A nanobody against a DUF2520 domain-containing protein

A glutamate near the end of a helix, surrounded by the backbone of a nanobody loop, marks this site on a DUF2520 domain-containing protein from Mycobacteriales. All structures and binding outcomes here come from computation rather than measurement.

Target: RWLPDTPVVPPPDVAAGAELLLLAVPDSELAGLVSGLAATSSVRPGTIVVHTSGANGVGILEPLTQDGCIPLAIHPAMTFTGSDEDISRLPDTCFGITAADEVGYAIGQSLVLEMGGEPFCVREEARVLYHAALAHAGNHLVTVLADALEALRAALRGSELLGQQSVDDHPGGIAERIV

Starting nanobody, numbered sequentially along the chain: QVQLVESGGGLVQAGGSLRLSCAVSGRTYGIIAVGWFRQAPGKEREFVATIGWILGTTLYADSVKGRFTISRDTAKNMVFLQMNSLKIEDTALYYCAVAEGVARSRLRPPESYNYWGQGTQVTVSS

Predicted complex (target, then binder):
């Protein structure tokens, strides 16, 4: 779990005292948090600043980039279900990385790889399309699963015509285990 | 493009201590981890320890846990291996190595490391 305004986990600095700051906040709060950090000069030059928004690249970090920070947008490309299964799949998760330059991309890739994830690049200008694509897939996947469950339950009830049945209409039944 | 220079090897009696150093220079962005490996005569290279470059998480071979400590000085781009309670079987040529472009789960095999130092000899006598 990534916490808003959480102090940087104390990793060894990457080259000459670099710090890592993670901004894991809702999209609606990200710009305000960045502006507040910049206005109070709360972030040292050379700090690696990472946010996790799918919809935003590094442009939203501009106030901190002007202060000398290395901006990164690193987004886990998965749909969280709120179950324990989400946690077990994090090491296989693909992370979309947007950076300002090749040095930033290299740092982002290294961070994702050290976390056990799989990095891929998303250009700044592609972030809106990237986000829309994931939202589109997520919305339709739920509908497809619900339809499939309904159809399977109907089919399994129809199997009563075969003379032997073990139709289980309870939650966790045969239809739900298949899908 | 990444250069590695080991130092600190030598002759030590069993039960003694040594501290190995690895100076990492050149392009340091993109590094995942810096590790130590060792190779005794007639044996394959063996994983000893690794430290993550950004997050600093450590990983040790079972044979050295509790006796060896890997650490780094981030201001100087130095990685250290403190070796305590040395045994005769710790005698080997010790190599520092840098991994890039590999997942964290693959940091034990020597094949995952892209750059290697020349090695520093550690000899433990009875």
């Amino acid at each position: 779990r990534w916490l808003p305004d959480t102090p940087v986990v104390p990793p060894p600095d990457v080259a000459a005292g670099a710090e890592l700051l993670l901004l894991a906040v809702p999209d609606s709060e990200l710009a305000g948090l960045v502006s507040g950090l910049a206005a109070t000069s709360s972030v040292r030059p050379g700090t690696i600043v990472v946010h996790t928004s799918g919809a935003n690249g590094v442009g939203i970090l501009e106030p901190l980039t002007q202060d000398g920070c290395i901006p990164l947008a690193i987004h886990p490309a998965m749909t969280f279900t709120g179950s324990d299964e989400d946690i077990s799949r994090l090491p296989d998760t693909c992370f979309g990385i947007t950076a300002a330059d090749e040095v930033g991309y290299a740092i982002g890739q290294s961070l994702v790889l050290e976390m056990g994830g799989e990095p891929f690049c998303v250009r700044e200008e592609a972030r809106v399309l990237y986000h829309a694509a994931l939202a589109h897939a997520g919305n339709h996947l739920v509908t497809v699963l619900a339809d499939a469950l309904e159809a399977l339950r109907a089919a399994l009830r129809g199997s009563e015509l075969l003379g032997q049945q073990s139709v289980d209409d309870h939650p966790g039944g045969i239809a739900e285990r298949i899908v | 493009q990444v250069q590695l220079v080991e130092s600190g090897g030598g002759l030590v009696q069993a039960g003694g201590s040594l501290r190995l150093s690895c100076a990492v220079s050149g392009r340091t962005y993109g590094i995942i981890a810096v590790g130590w490996f060792r190779q005794a005569p007639g044996k394959e290279r063996e994983f000893v320890a690794t430290i993550g470059w950004i997050l600093g998480t450590t990983l040790y071979a079972d044979s050295v846990k509790g006796r060896f400590t890997i650490s780094r000085d981030t201001a100087k781009n130095m990685v250290f291996l403190q070796m305590n309670s040395l045994k005769i079987e710790d005698t080997a040529l010790y190599y520092c190595a840098v991994a890039e472009g590999v997942a964290r789960s693959r940091l034990r095999p020597p094949e995952s490391y892209n750059y290697w130092g020349q090695g520093t000899q550690v000899t433990v006598s009875s």

That glutamate is target Glu114, hydrogen-bonded to the backbone of binder residues 53 to 56 in CDR2. CDR1 lies along the same helix, and CDR3 makes a backbone hydrogen bond with target Leu113. Each trial modifies the baseline, the best design so far, and every substitution is in the binder.

The first trial puts phenylalanine in place of Tyr29, which rests on target Val103 and Ala106, and aspartate in place of Val102, which grazes target Leu113. The variant is predicted to be a far weaker binder. It has no reliable pose, so contacts cannot say whether the lost hydroxyl or the added charge matters.

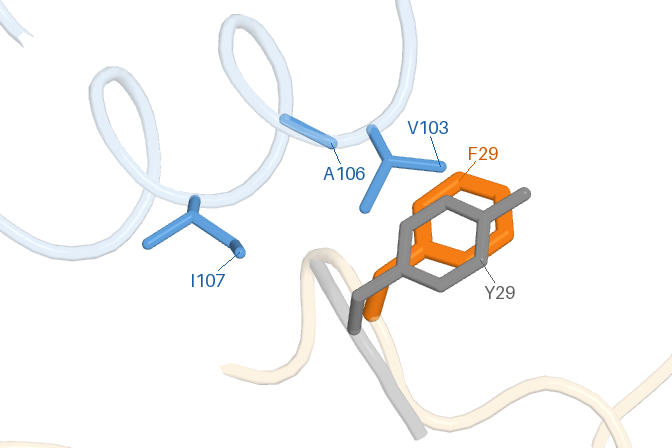
Phenylalanine in place of Tyr29, overlaid on the earlier pose by target Val103, Ala106 and Ile107, with the old side chain gray, the new orange and the target blue. Only one of the repeated predictions is pictured each time, with dashes for its possible hydrogen bonds; the text counts only contacts that most of the models share.

Next come tyrosine in place of Ile54, phenylalanine in place of Leu55 and arginine in place of Ala103. Ile54 lies against target Ser110 and Leu111, Leu55 against Leu111 and Glu114, and Ala103 only brushes Leu113. With these in place, predicted binding is far stronger, and this becomes the baseline. The pose shifts: Tyr54 reaches target Ile107, Phe55 reaches Leu20 and Met115, and Arg103 forms a salt bridge with Asp92. Wider hydrophobic cover and the charge pair may both contribute.

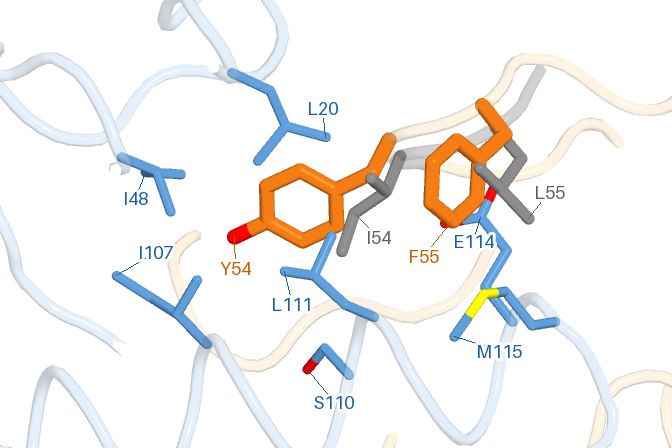
Tyrosine in place of Ile54 and phenylalanine in place of Leu55, overlaid on the new pose by target Leu20, Ile107, Leu111 and Met115.

The third trial has arginine in place of Thr57, isoleucine in place of Val102 and asparagine in place of Pro109. The first two skim target Glu114 and Leu113 respectively, while the proline makes no lasting contact. According to the prediction, the variant binds worse. Arg57 adds only a faint touch on target Met115, so the contacts leave the loss unexplained.

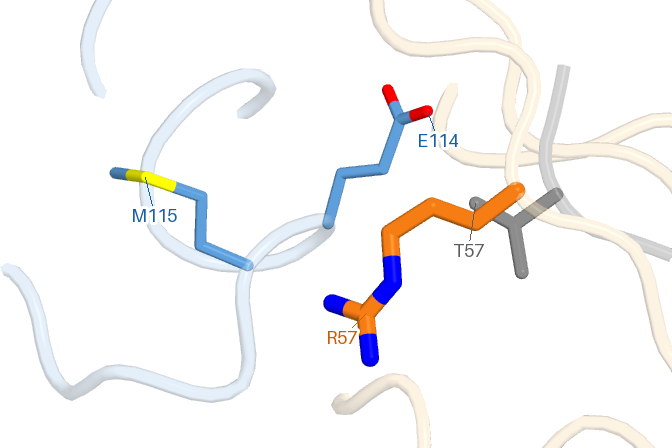
Arginine in place of Thr57, by target Glu114 and Met115.

The fourth pairs arginine in place of Thr57 with valine in place of Ile32, which sits on target Ser110 and Leu113. Predicted binding improves, and both substitutions are kept. Val32 also meets target Glu114, while binder Arg104 loses its packing there and Arg57 remains peripheral. The shorter side chain may fit the helix more closely.

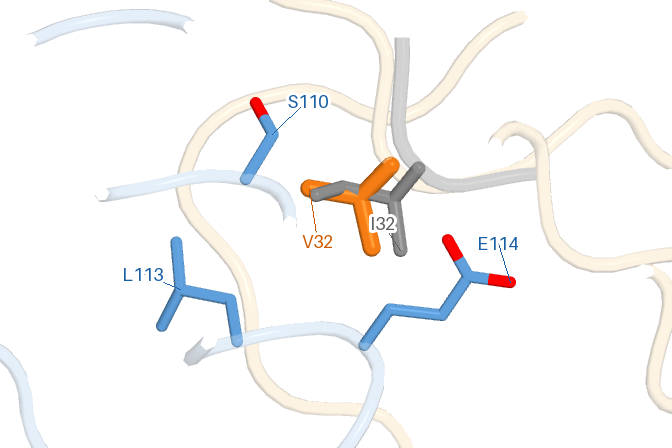
Valine in place of Ile32, by target Ser110, Leu113 and Glu114.

CDR3 now receives isoleucine in place of Val102, tryptophan in place of Arg104 and aspartate in place of Ser105. Val102 grazes target Leu113, Arg104 bonds to it backbone to backbone, and Ser105 has no steady partner. The prediction places this variant above the baseline, which it replaces. Trp104 keeps the bond and lies against target Glu114. Binder Arg57 now packs on Glu114 and bonds to the backbone of Met115, and Arg103 reaches target Gly116. The gain may be spread across these contacts. Since Arg57 and Ile102 both prove acceptable, suspicion for the third trial falls on Asn109.

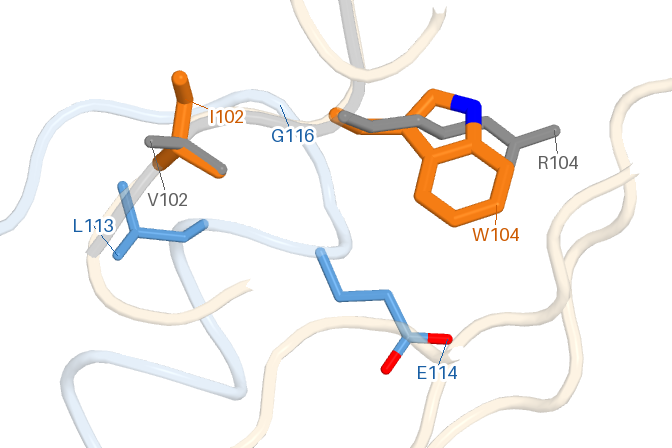
Tryptophan in place of Arg104 and isoleucine in place of Val102, by target Leu113, Glu114 and Gly116.

The sixth trial has leucine in place of Phe55, proline in place of Gly101 and valine in place of Ile102. Phe55 covers target Leu20, Leu111, Glu114 and Met115, and the other two brush Leu113. If these were made, binding would be expected to stay about the same, so the baseline stands. Leu55 gives up target Leu20 and Met115, suggesting that those contacts are dispensable, unless the other substitutions compensate.

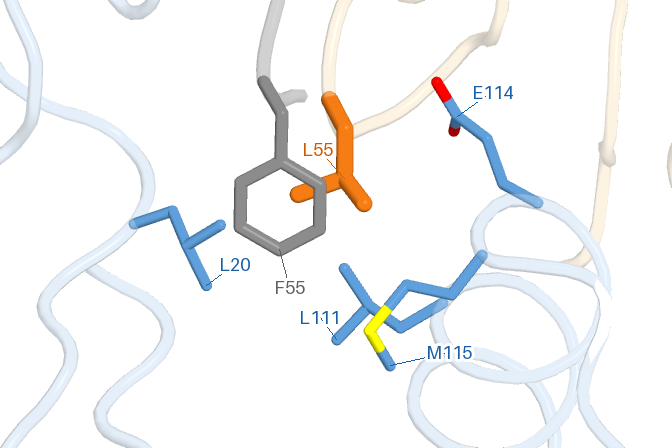
Leucine in place of Phe55, by target Leu20, Leu111, Glu114 and Met115.

Then come valine in place of Tyr54, which spans target Ile48, Ile107, Ser110 and Leu111, and tyrosine in place of Trp104, which meets Leu113 and Glu114. This variant is a weaker binder in the prediction. Tyr104 preserves its contacts, but Val54 packs only on target Leu111, and binder Gly30 and Arg57 lose hydrogen bonds. Valine is probably too short to cover this hydrophobic patch.

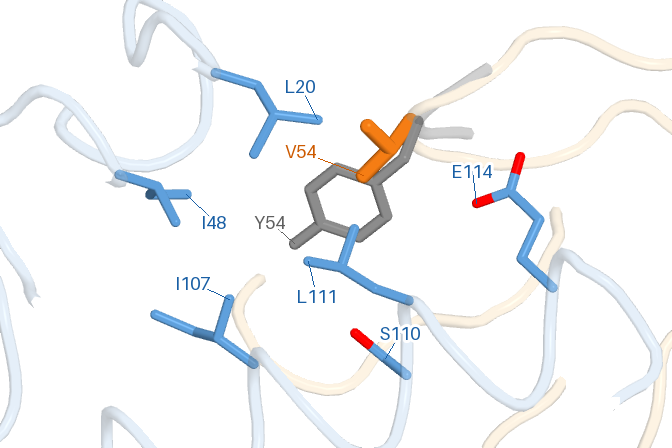
Valine in place of Tyr54, by target Ile48, Ile107, Ser110 and Leu111.

The eighth trial has alanine in place of Gly30, leucine in place of Ile102 and lysine in place of Arg103. Gly30 bonds through its backbone to target Ser110, and Ile102 skims Leu113. Arg103 lies along target Leu113, Gly116 and Gly117 and now pairs with Glu118. With these in place, computed binding is about the same. Ala30 keeps the hydrogen bond, and Lys103 keeps the salt bridge with less packing, so either positive side chain seems adequate.

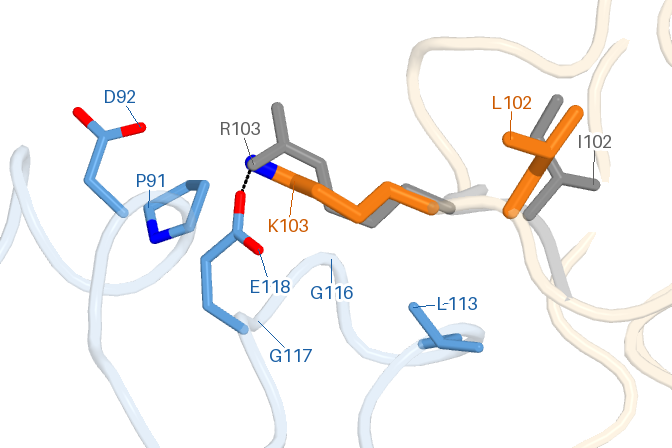
Lysine in place of Arg103 and leucine in place of Ile102, by target Leu113, Gly116, Gly117 and Glu118.

Next, aspartate goes in place of both Val32 and Gly52, and isoleucine in place of Trp53. Val32 rests on target Ser110, Leu113 and Glu114; Gly52 grazes Glu114, and Trp53 bonds to it through the backbone. According to the prediction, the variant binds far worse. No dependable pose emerges, but two carboxylates beside a glutamate would plausibly be repelled.

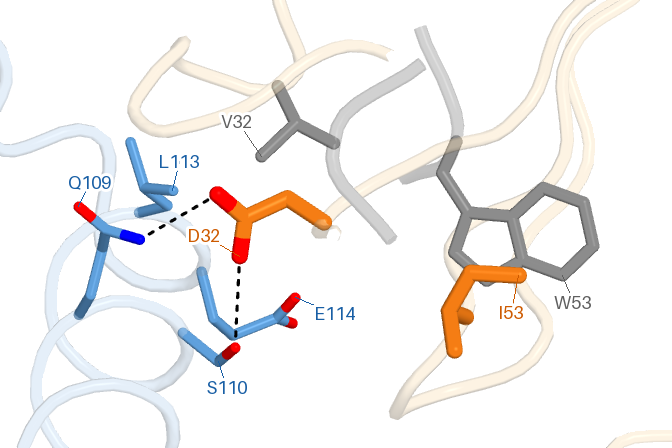
Aspartate in place of Val32 and isoleucine in place of Trp53, by target Ser110, Leu113 and Glu114.

The tenth trial has glycine in place of Tyr29, leucine in place of Ile31 and tryptophan in place of Phe55. Tyr29 covers target Val103, Ala106 and Ile107, Ile31 brushes Ser110, and Phe55 occupies the patch around Leu111. Predicted binding is essentially unchanged. Gly29 loses the packing, while Leu31 bonds through its backbone to target Ser110 and Trp55 bonds to the backbone of Leu111. Gains may offset losses, or the ring at 29 may matter little.

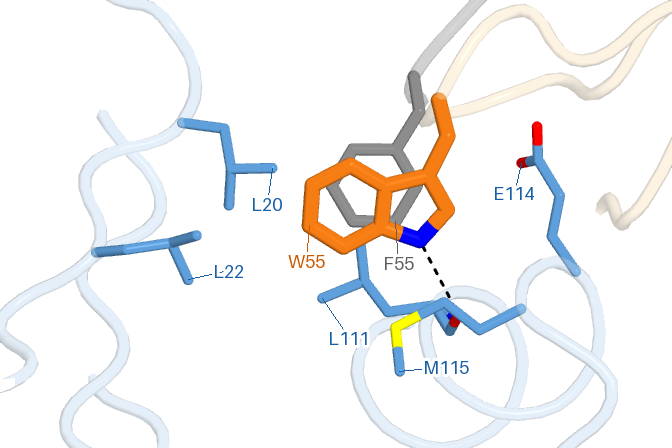
Tryptophan in place of Phe55, by target Leu20, Leu111, Glu114 and Met115.

Now take serine in place of Ile31, leucine in place of Gly52 and tyrosine in place of Phe55, residues that lie by target Ser110, Glu114 and Leu111 respectively. The prediction places this variant far below the baseline. Its pose is uncertain, though a side chain at 52 may crowd the loop around target Glu114.

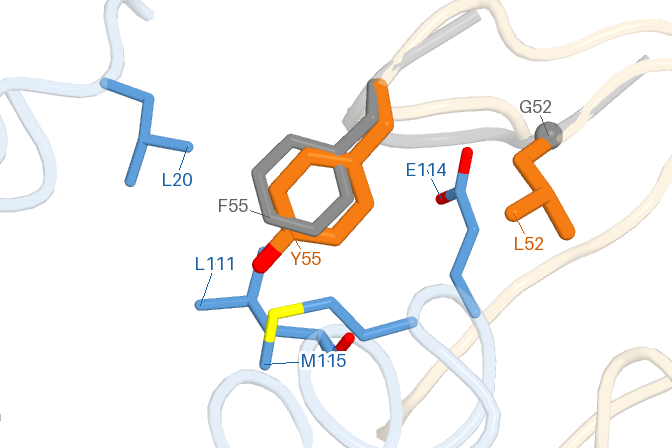
Tyrosine in place of Phe55 and leucine in place of Gly52, overlaid on the earlier pose by target Leu111, Glu114 and Met115.

The twelfth trial revisits those residues, with valine in place of Ile31, threonine in place of Gly52 and tyrosine in place of Phe55. If these were made, binding would be expected to suffer greatly. Thr52 hydrogen-bonds to target Glu114, but binder Gly56 loses its own bond to that residue, Arg57 loses its bond to target Met115, and Tyr55 misses Leu20. Even a small side chain at 52 may disturb the loop, although Tyr55 could share the blame.

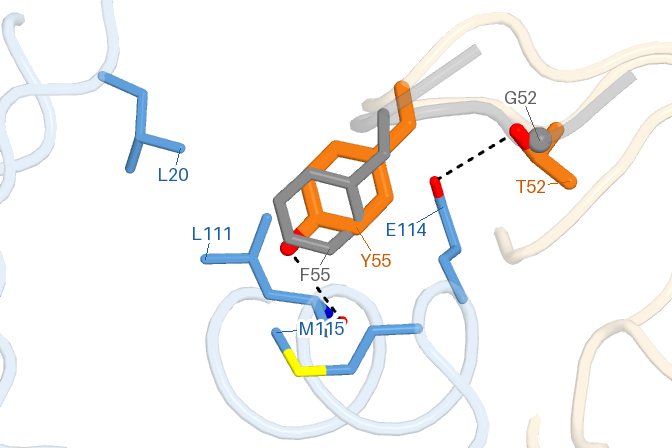
Tyrosine in place of Phe55 and threonine in place of Gly52, by target Leu20, Leu111, Glu114 and Met115.

Then methionine goes in place of Tyr29, which covers target Val103, Ala106 and Ile107, and asparagine in place of Val32, which sits on Ser110, Leu113 and Glu114. The variant is predicted to be a far weaker binder. Met29 retains most of its partners, but Asn32 keeps only target Ser110, and binder Arg103 slips off Leu113. Since glycine is tolerated at 29, the polar amide at 32 is the likelier cause.

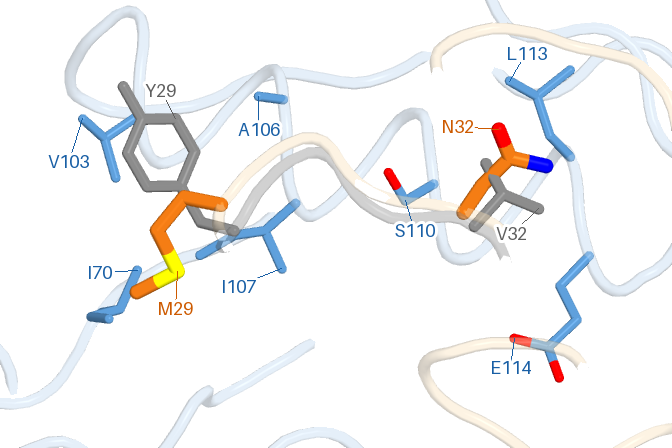
Methionine in place of Tyr29 and asparagine in place of Val32, by target Val103, Ile107, Ser110 and Leu113.

The fourteenth trial has asparagine in place of Gly30, which bonds to target Ser110, and tyrosine in place of Val32, which rests on Ser110, Leu113 and Glu114. With these in place, predicted binding is far weaker. Tyr32 adds a bond to the backbone of target Leu113, but Asn30 loses Ser110, and binder Tyr29, Arg57 and Arg103 all shed contacts. The extra bulk may push the loops off the helix.

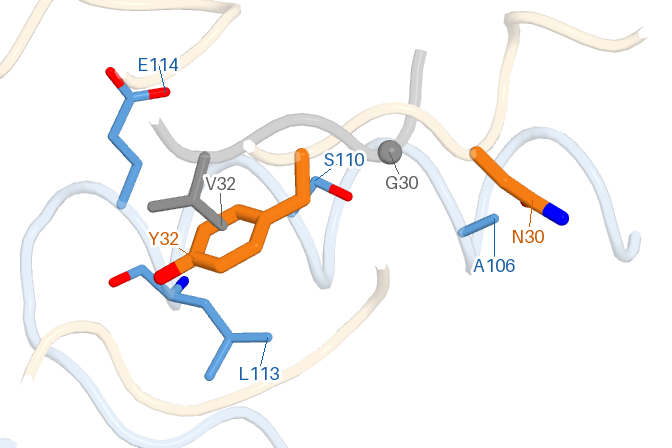
Tyrosine in place of Val32 and asparagine in place of Gly30, by target Ala106, Ser110, Leu113 and Glu114.

Another trial has lysine in place of Gly52, histidine in place of Gly56 and phenylalanine in place of Ile102. The glycines flank target Glu114, and Ile102 skims Leu113. According to the prediction, the variant binds far worse. No trustworthy pose results, but even a charge complementary to the glutamate fails to rescue it, consistent with a lack of room at 52.

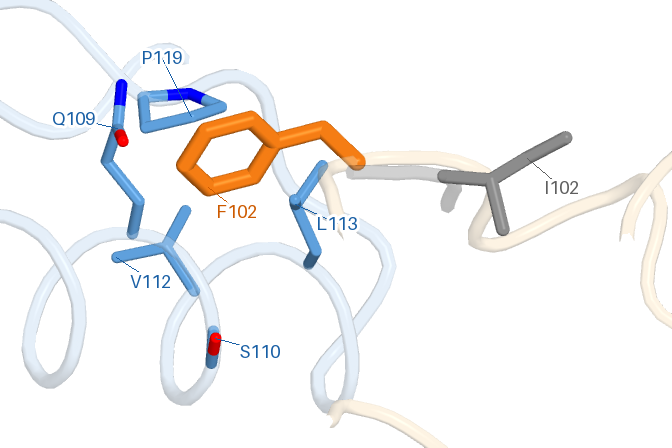
Phenylalanine in place of Ile102, overlaid on the earlier pose by target Gln109, Ser110, Val112 and Leu113.

The best design overall comes from the fifth trial and carries Val32, Tyr54, Phe55, Arg57, Ile102, Arg103, Trp104 and Asp105. It is predicted to bind far better than the start, with a confidently modelled interface.

Final nanobody: QVQLVESGGGLVQAGGSLRLSCAVSGRTYGIVAVGWFRQAPGKEREFVATIGWYFGRTLYADSVKGRFTISRDTAKNMVFLQMNSLKIEDTALYYCAVAEGIRWDRLRPPESYNYWGQGTQVTVSS

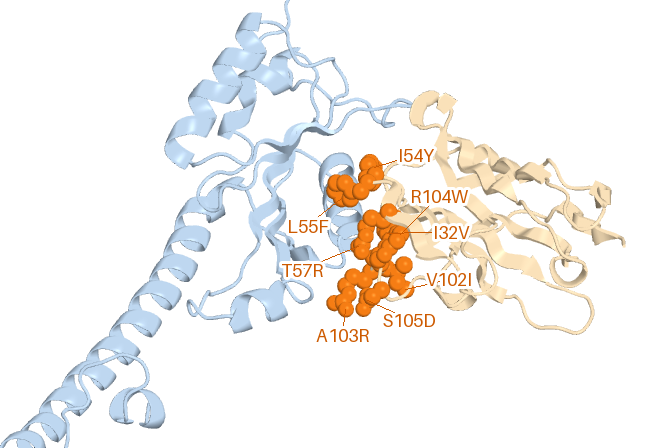
The final complex, with the target pale blue, the binder pale orange and side chains that differ from the start as orange spheres.

The predictions favor a binder that holds target Glu114 with the backbone of residues 53 to 56, supported by Arg57 and with glycine kept at 52. They favor tyrosine at 54 over target Ile48, Ile107 and Leu111, and a hydrophobic neighbor at 55, where leucine, phenylalanine and tryptophan all serve. Against the helix, small residues suit binder position 30, and valine suits 32. In CDR3, they favor an aliphatic residue at 102, a positive charge at 103 for target Glu118, and tryptophan at 104, bonded through its backbone to target Leu113.

Although these substitutions were all tested in combination, the pattern argues against any side chain at 52, polar or bulky residues at 32, a short residue at 54, and negative charge beside target Glu114.